# Nanobody variants against a nuclear transport factor 2 family protein

A phenylalanine, next to an aspartate on one of the target's strands, marks this binding site, which also takes in a helical face and nearby loops. The target is a nuclear transport factor 2 family protein from Bacillota, and the binder is a nanobody (VHH).

Target sequence: MGRTTQQYKAIEKVIEDYVTGTNGDVDLLKEKVFLPTALINGSPIAELYEIVKERGETHSTGCIDWADIQNGVASLRVLIEDWHGQDYVEYLQLLKENGRWTIISKAFDSYVDTFVI

Starting nanobody sequence: EVQLVESGGGLVQPGGSLRLSCAASGFHFFFFYMSWVRQAPGKGLEWVATISPSGGGKYYVDSVKGRFTISRDNAKKSLYLQMNSLRAEDTAVYYCARSWTEPRDFSDLNFLDHRGQGTLVTVSS

Computed backbone of the complex, before any changes:
Amino acid sequence: MGRTTQQYKAIEKVIEDYVTGTNGDVDLLKEKVFLPTALINGSPIAELYEIVKERGETHSTGCIDWADIQNGVASLRVLIEDWHGQDYVEYLQLLKENGRWTIISKAFDSYVDTFVI
Amino acid sequence: EVQLVESGGGLVQPGGSLRLSCAASGFHFFFFYMSWVRQAPGKGLEWVATISPSGGGKYYVDSVKGRFTISRDNAKKSLYLQMNSLRAEDTAVYYCARSWTEPRDFSDLNFLDHRGQGTLVTVSS
């Protein structure tokens, strides 16, 4: 079993690929980031791939601001800034299978400031 | 193609209640902010309420706070507006609308990129 710092760095690489993929590289998302059966807010992950294709390229940035890693499972909170002008908070569930970490669930909402009328 | 179809409008007495529904199709509903906007006879569009993609953020114009409740069911691709304690000034055509991003300024409704055909609510004695 790898040490926690090595597992965290492996997970960081998945999140780097996730950010790169959502910025316009759908093949990267399919190949290295998500399990094919993954869910996004309860829907099939293919819906994210279609949204990324429809919106086109962007230059969002992201970071892991909270992580809990236990053996072959992990939960993360990821902050995404400026994905086509919108910021998000995202909760990700990951599994390690066959030596690879993949995202199996994404639950997200936008950052919501008070609306002013 | 994107479709938003409103229903549930009708004639109601002051103090009464109505529940509006919006059936969405042709797009990935759960990614979008959804809003209700309304147009009173002879008036411009007025924002009424907005709900975030997950349904966790809900926002209302002051004149309807405490009386109207916005909700969504992402599995059914449906948006709702529960309207209680209706008043004559609530008389309007109500439209379901979507936007990609958080509305930052509701005085400019150009953030809404699609809108349905509307459903008429008449509040009259």
């Amino acid at each position: 079993m790898g040490r926690t710092t090595q597992q965290y760095k492996a997970i960081e690489k998945v999140i780097e690929d996730y950010v790169t993929g959502t910025n316009g590289d759908v093949d990267l998302l399919k190949e290295k980031v998500f399990l094919p059966t993954a869910l996004i807010n309860g829907s099939p992950i293919a819906e994210l791939y279609e949204i990324v294709k429809e919106r086109g390229e962007t230059h969002s940035t992201g970071c892991i601001d909270w992580a809990d890693i236990q053996n072959g499972v992990a939960s993360l909170r990821v902050l995404i800034e400026d994905w086509h002008g919108q910021d998000y908070v995202e909760y990700l569930q990951l599994l390690k299978e066959n030596g690879r970490w993949t995202i199996i669930s994404k639950a997200f909402d936008s950052y919501v400031d008070t609306f002013v009328i | 193609e994107v479709q938003l179809v409103e229903s549930g409008g009708g004639l109601v007495q002051p103090g009464g209640s109505l529940r509006l529904s919006c059936a969405a199709s042709g797009f990935h509903f759960f990614f979008f902010y959804m809003s209700w906007v309304r147009q009173a006879p002879g008036k411009g569009l007025e924002w009424v309420a907005t709900i975030s993609p997950s349904g966790g953020g809900k926002y209302y114009v002051d004149s309807v706070k405490g009386r109207f409740t916005i909700s969504r069911d992402n599995a059914k691709k449906s948006l709702y507006l529960q309207m209680n304690s209706l008043r004559a000034e609530d008389t309007a055509v109500y439209y379901c609308a979507r936007s990609w991003t958080e509305p930052r300024d509701f005085s400019d409704l150009n953030f809404l990129d699609h809108r349905g055909q509307g459903t008429l609510v008449t509040v009259s004695s």

Residues are numbered sequentially along each chain, without an antibody numbering scheme. All structures and binding outcomes here are computed from models, and none is measured.

In the starting design, the binder's Phe30 and Phe31 in CDR1 lie against a patch that includes the target's Ile40 and Phe108. In CDR2, Ser52 and Ser54 hydrogen-bond to the target's Asp109, while Trp100 in CDR3 rests on the target's helix at Ile51, Glu54 and Arg55. The variants form a ranked series, in which each trial makes a mutation in the best design so far and is compared with it.

## Trial 1: F32Y

The binder's Phe32, in CDR1, has no steady contact with the target, and the mutation adds a hydroxyl to its ring. Given F32Y, the binder is predicted to bind the target better, and the mutation is carried forward.

Tyr32 only grazes the target's Arg55, but other contacts shift. The binder's Trp100 leaves the target's Glu54, settles against Trp83 and hydrogen-bonds to the backbone of His84. The binder's Ser54 gains a backbone hydrogen bond with the target's Asp109, and its His28 stops packing against the target's Glu47. The benefit may therefore be indirect, coming from a better seat for Trp100.

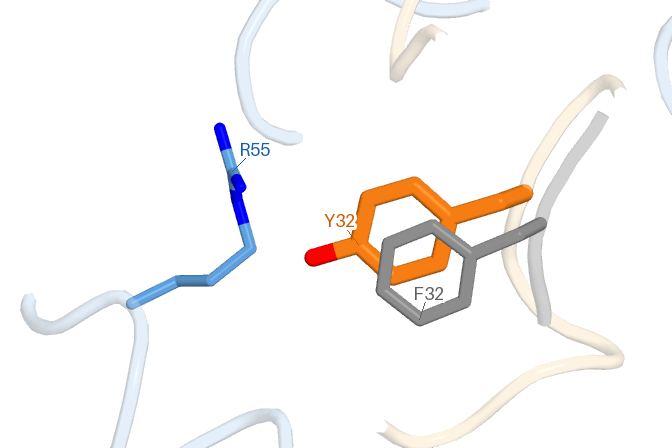
F32Y beside the target's Arg55, with the old side chain in gray, the new one in orange and the target in blue. The close-ups each come from a single predicted structure, whose polar contacts are dashed; the text goes by what most predictions agree on, which may be fewer bonds.

## Trial 2: W100Y

The binder's Trp100 now lies against the target's Ile51, Arg55, Trp83 and His84, with its hydrogen bond to the His84 backbone. Tyrosine offers a smaller aromatic ring in its place. With W100Y, predicted binding goes down sharply, so tryptophan stays.

The variant cannot be placed on the target with confidence, which leaves no new contacts to interpret. One possibility is that a single ring cannot span the helix and the neighboring loop as the indole does.

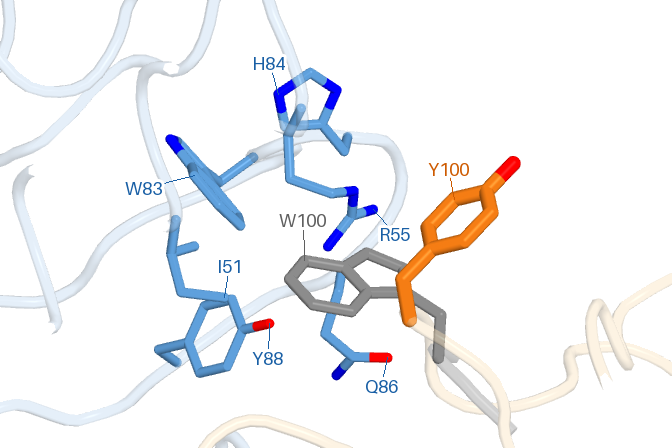
W100Y with the target's Ile51, Arg55, Trp83 and His84.

## Trial 3: F30I

Phe30 in the binder's CDR1 touches the target's Ile40, Ser43, Glu47 and Phe108. Isoleucine is also hydrophobic, but smaller and branched. Computationally, the binder carrying F30I compares very favorably with the best design so far, and the mutation is kept alongside F32Y.

Ile30 contacts only the target's Ile40 and Glu47, and the binder's Thr101 loses its contact with the target's Gly85. These losses do not explain such a large gain. A compact side chain may simply fit this spot with less strain than a phenyl ring.

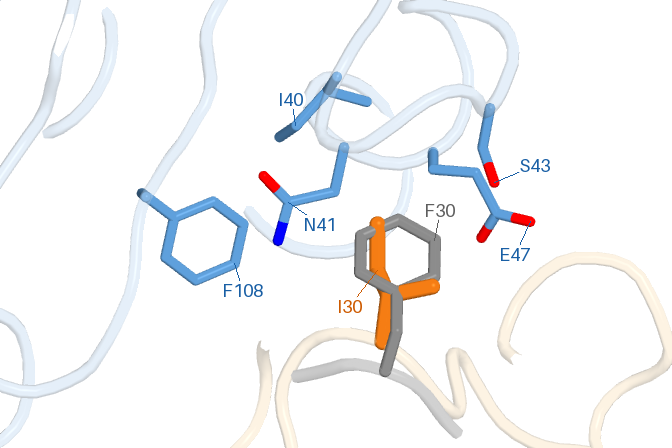
F30I with the target's Ile40, Ser43, Glu47 and Phe108.

## Trial 4: W100T

Small, polar threonine replaces the CDR3 tryptophan that links the target's Ile51 and Arg55 with Trp83 and His84. Adding W100T to the binder is expected to make binding much weaker, and the mutation is dropped.

Thr100 makes a backbone hydrogen bond with the target's Gln86 but retains none of the tryptophan's contacts. That bond apparently cannot make up for the loss of a broad packing surface.

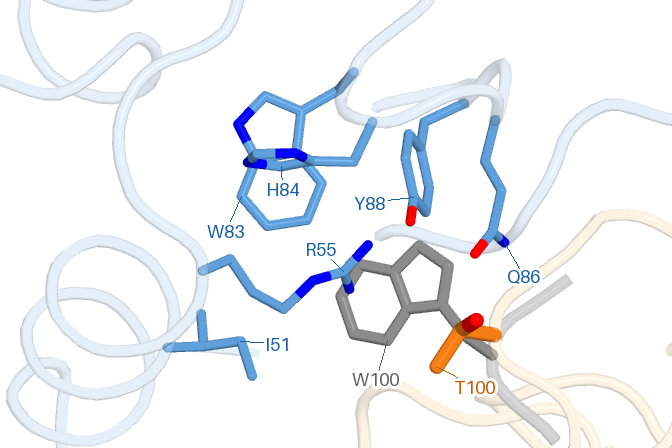
W100T with the target's Ile51, Arg55, Trp83, His84 and Gln86.

## Trial 5: F31L

The binder's Phe31, in CDR1, sits among the target's Ile40, Glu47, Leu48, Ile51 and Phe108, a mostly hydrophobic patch where loop, helix and strand meet. Leucine keeps the position nonpolar and removes the ring. If the binder is given F31L, it is predicted to bind far worse, so Phe31 remains.

The model yields no reliable binding arrangement for this variant. Hydrophobic character alone seems insufficient here, and the patch may need the reach and flat face of phenylalanine.

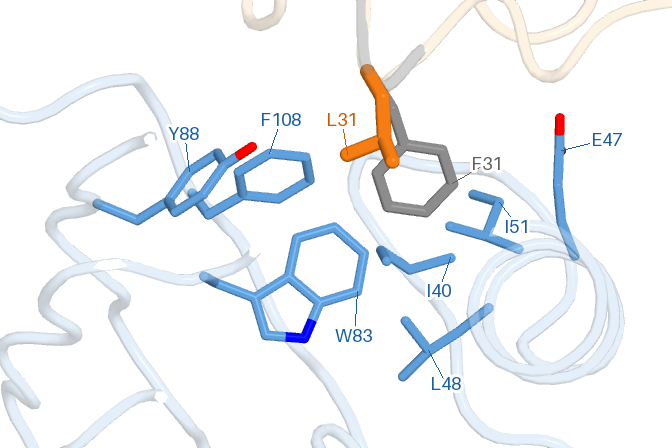
F31L with the target's Ile40, Glu47, Leu48, Ile51 and Phe108.

## Trial 6: I30W

The binder's Ile30 rests against the target's Ile40 and Glu47, and this mutation swaps it for the largest aromatic side chain. For I30W, computed binding falls steeply, and isoleucine is retained.

Where the variant would sit is uncertain, so no particular clash can be named. Both phenylalanine and tryptophan rank well below isoleucine, however, which suggests that position 30 has little room for an aromatic ring.

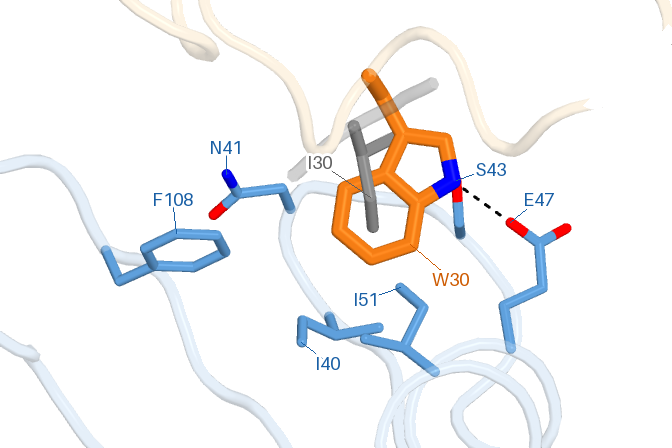
I30W with the target's Ile40, Asn41, Ser43, Glu47 and Phe108.

## Trial 7: I30D

Aspartate brings a short, negatively charged side chain to the same CDR1 position, where isoleucine meets the target's Ile40 and Glu47. In the computation, the binder carrying I30D compares very unfavorably with the best design so far and is set aside.

Again, no dependable complex emerges. A carboxylate would probably be costly to bury against the target's Ile40 and could be repelled by Glu47. The position appears to need a side chain that is nonpolar as well as compact.

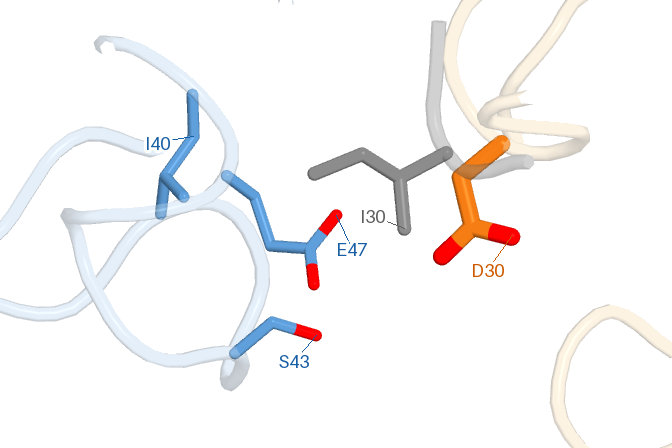
I30D with the target's Ile40, Ser43 and Glu47.

## Trial 8: W100E

The binder's Trp100 touches the target's positively charged Arg55 along with Ile51, Trp83 and His84. Glutamate puts a negative charge in this setting. W100E should make binding much weaker, according to the prediction, and is not kept.

Glu100 still lies against Arg55, but the other contacts disappear, including the hydrogen bond to the His84 backbone. Any attraction between the opposite charges seems too small to replace the indole's packing.

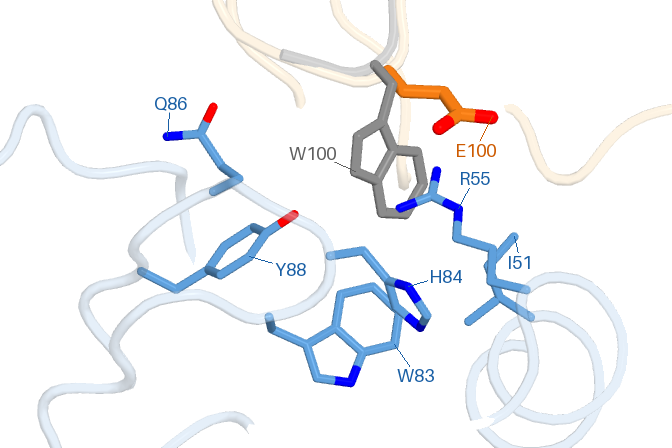
W100E with the target's Arg55, Ile51, Trp83 and His84.

## Trial 9: Y33V

Tyr33 in the binder's CDR1 leans on the target's Ser110 and hydrogen-bonds to it. Valine has neither the ring nor the hydroxyl. With Y33V, the binder is expected to bind the target better, and the best design so far becomes F30I/F32Y/Y33V.

Val33 itself makes no lasting contact with the target. Instead, the binder's Pro53 packs against the target's Ser110, its Glu102 hydrogen-bonds to that serine, and its Arg104 reaches the target's Val112. Removing the bulky ring plausibly lets CDR2 and CDR3 close in, so a residue with a hydrogen bond of its own can still be worth replacing.

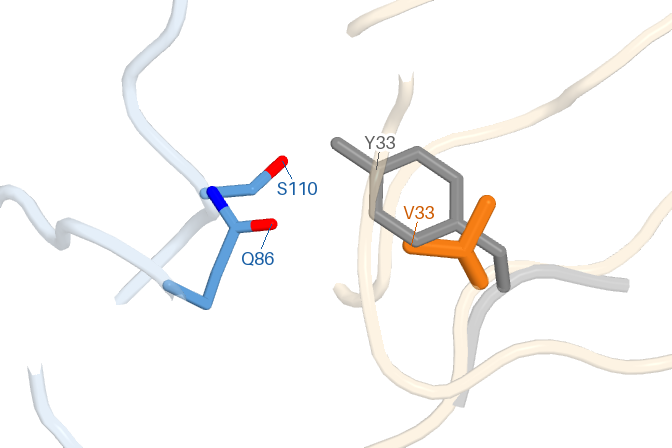
Y33V with the target's Gln86 and Ser110.

## Trial 10: W100K

Long, flexible and positively charged, lysine replaces the binder's Trp100 where it meets the target's Ile51, Arg55, Trp83 and His84. With W100K, modelled binding drops a long way, and the mutation is rejected.

Lys100 merely brushes Arg55 and His84. Elsewhere, the binder's Ile30 loses the target's Ile40, and its Arg104 loses the target's Val112. Repulsion from Arg55 may contribute, but tyrosine, threonine and glutamate also fare badly, so the likelier common cause is the missing indole.

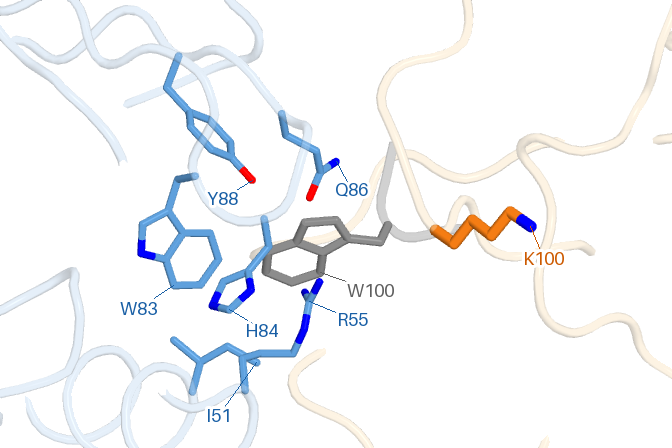
W100K with the target's Ile51, Arg55, Trp83 and His84.

## Trial 11: P53H

Pro53 in the binder's CDR2 sits against the target's Phe108 and Ser110. Histidine is larger and can both donate and accept hydrogen bonds. Computationally, the binder carrying P53H binds comparably to the best design so far, which keeps its proline.

His53 touches the target's Tyr88, Phe108, Asp109 and Ser110. It hydrogen-bonds to Asp109 through both backbone and side chain, and also to the Ser110 backbone, while the binder's Arg104 loses the target's Val112. That loss and the cost of stripping water from polar groups may cancel the new bonds.

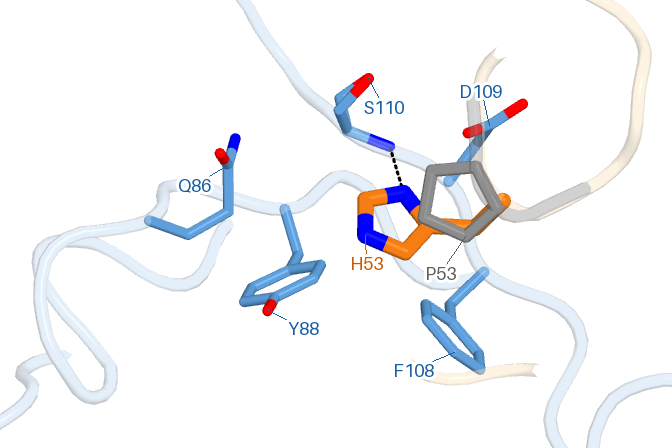
P53H with the target's Tyr88, Phe108, Asp109 and Ser110.

## Trial 12: G57Y

The binder's Gly57, in CDR2, makes only glancing contact with the target's Asp109. Tyrosine adds a large side chain where there is none. Adding G57Y is predicted to weaken binding, so glycine stays.

Tyr57 just skims the target's Asp109, Ser110 and Val112. Meanwhile, the binder's Pro53 parts from the target's Phe108, and its Arg104 from the target's Val112. The ring seems to disturb its neighbors without finding a firm seat, and the loop may also miss glycine's flexibility.

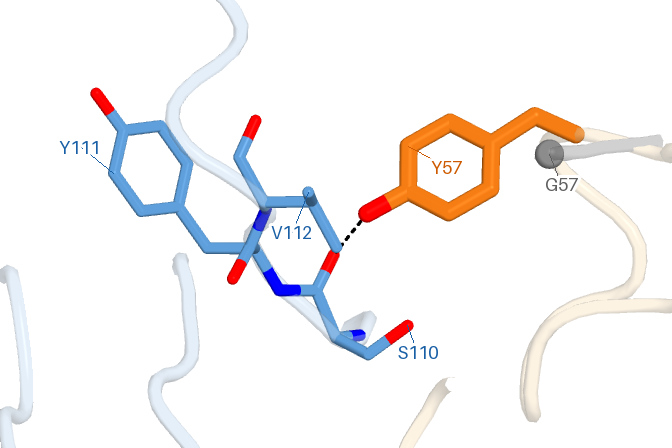
G57Y with the target's Ser110, Tyr111 and Val112.

## Trial 13: F31T

Threonine shortens the binder's Phe31 and brings a hydroxyl to the position that contacts the target's Ile40, Glu47, Leu48, Ile51 and Phe108. Given F31T, the binder is predicted to bind far worse, and the mutation is discarded.

Thr31 keeps only faint contact with Ile51 and Phe108, probably leaving the hydrophobic patch underfilled. Together with the leucine result, this points to a need for a large aromatic side chain at position 31, unlike neighboring position 30.

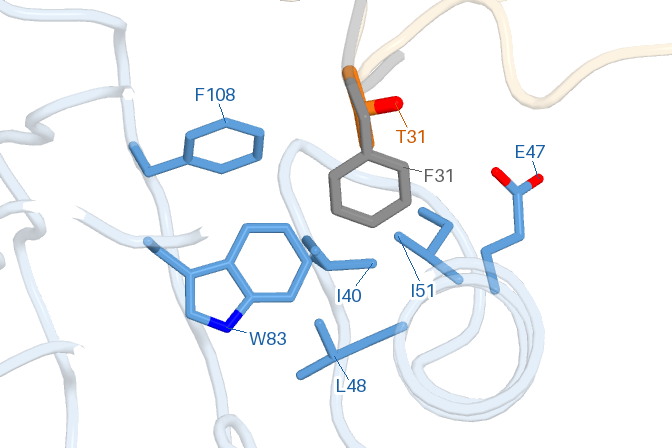
F31T with the target's Ile40, Leu48, Ile51 and Phe108.

## Trial 14: Y59L

Tyr59 in the binder's CDR2 touches the target's Val112 and Phe115 in the starting design, but has no consistent contact in the best design so far. With leucine in its place, predicted binding stays about level, and Y59L is not carried forward.

Leu59 picks up a contact with the target's Thr114. The position probably lies at the rim of the interface, where this exchange matters little.

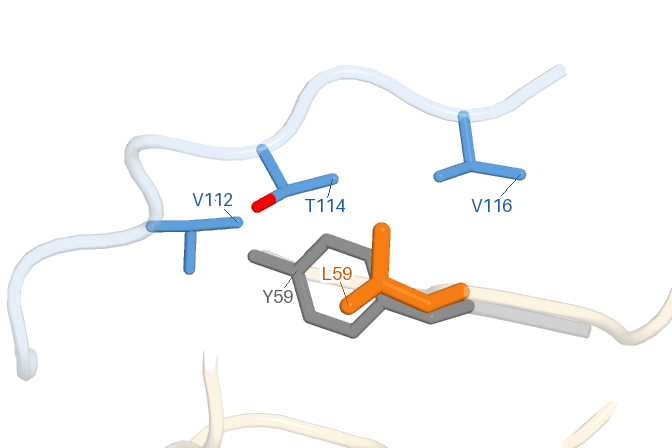
Y59L with the target's Val112, Thr114 and Val116.

## Trial 15: S54D

The binder's Ser54, in CDR2, presses against the target's Asp109 and hydrogen-bonds to it through both backbone and side chain. The mutation exchanges its hydroxyl for a carboxylate. Computationally, the binder carrying S54D binds much less favorably than the best design so far, and serine is retained.

The model gives no trustworthy placement for this variant. A likely explanation is that aspartate removes a hydrogen-bond donor and sets a negative charge directly against the target's Asp109.

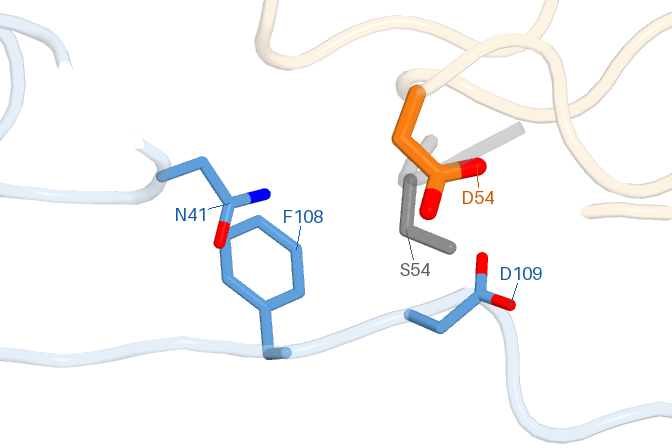
S54D with the target's Asn41, Phe108 and Asp109.

## F30I/F32Y/Y33V and what the target favors

The best design overall carries F30I/F32Y/Y33V. It is predicted to bind far better than the starting design, and its interface is modelled with confidence.

Final nanobody sequence: EVQLVESGGGLVQPGGSLRLSCAASGFHFIFYVMSWVRQAPGKGLEWVATISPSGGGKYYVDSVKGRFTISRDNAKKSLYLQMNSLRAEDTAVYYCARSWTEPRDFSDLNFLDHRGQGTLVTVSS

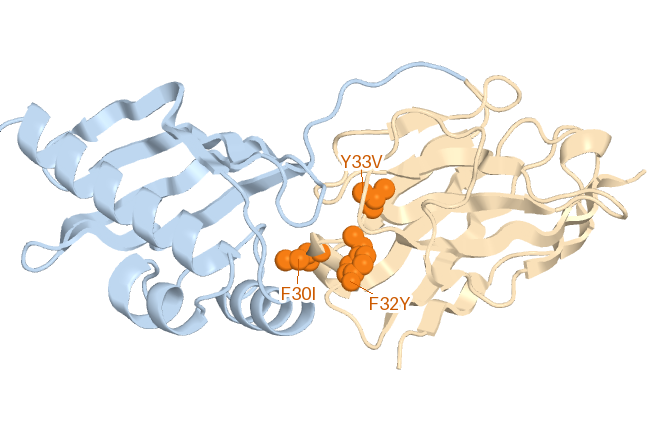
The whole final complex, with the target in pale blue, the binder in pale orange and the side chains of F30I/F32Y/Y33V as orange spheres.

The predictions favor a binder anchored through each of its CDRs. In CDR1, they favor aromatic Phe31 on the patch formed by the target's Ile40, Leu48, Ile51 and Phe108, with compact, nonpolar Ile30 beside it. In CDR2, small hydrogen-bond donors face the target's Asp109: Ser54, and Ser52, which is untested. In CDR3, Trp100 bridges the target's Ile51 and Arg55 to Trp83 and His84, and every replacement tried ranks far lower. The binder's His28, Glu102 and Arg104 add supporting contacts, though no mutation tests their worth.

Around these anchors, the predictions favor tyrosine at binder position 32 and the smaller valine at 33, both apparently for their effect on other residues. Histidine at 53 and leucine at 59 are tolerated without gain. The changes to avoid are an aromatic ring or a negative charge at 30, a smaller nonaromatic residue at 31, an acid at 54, a bulky ring at 57 and the loss of tryptophan at 100.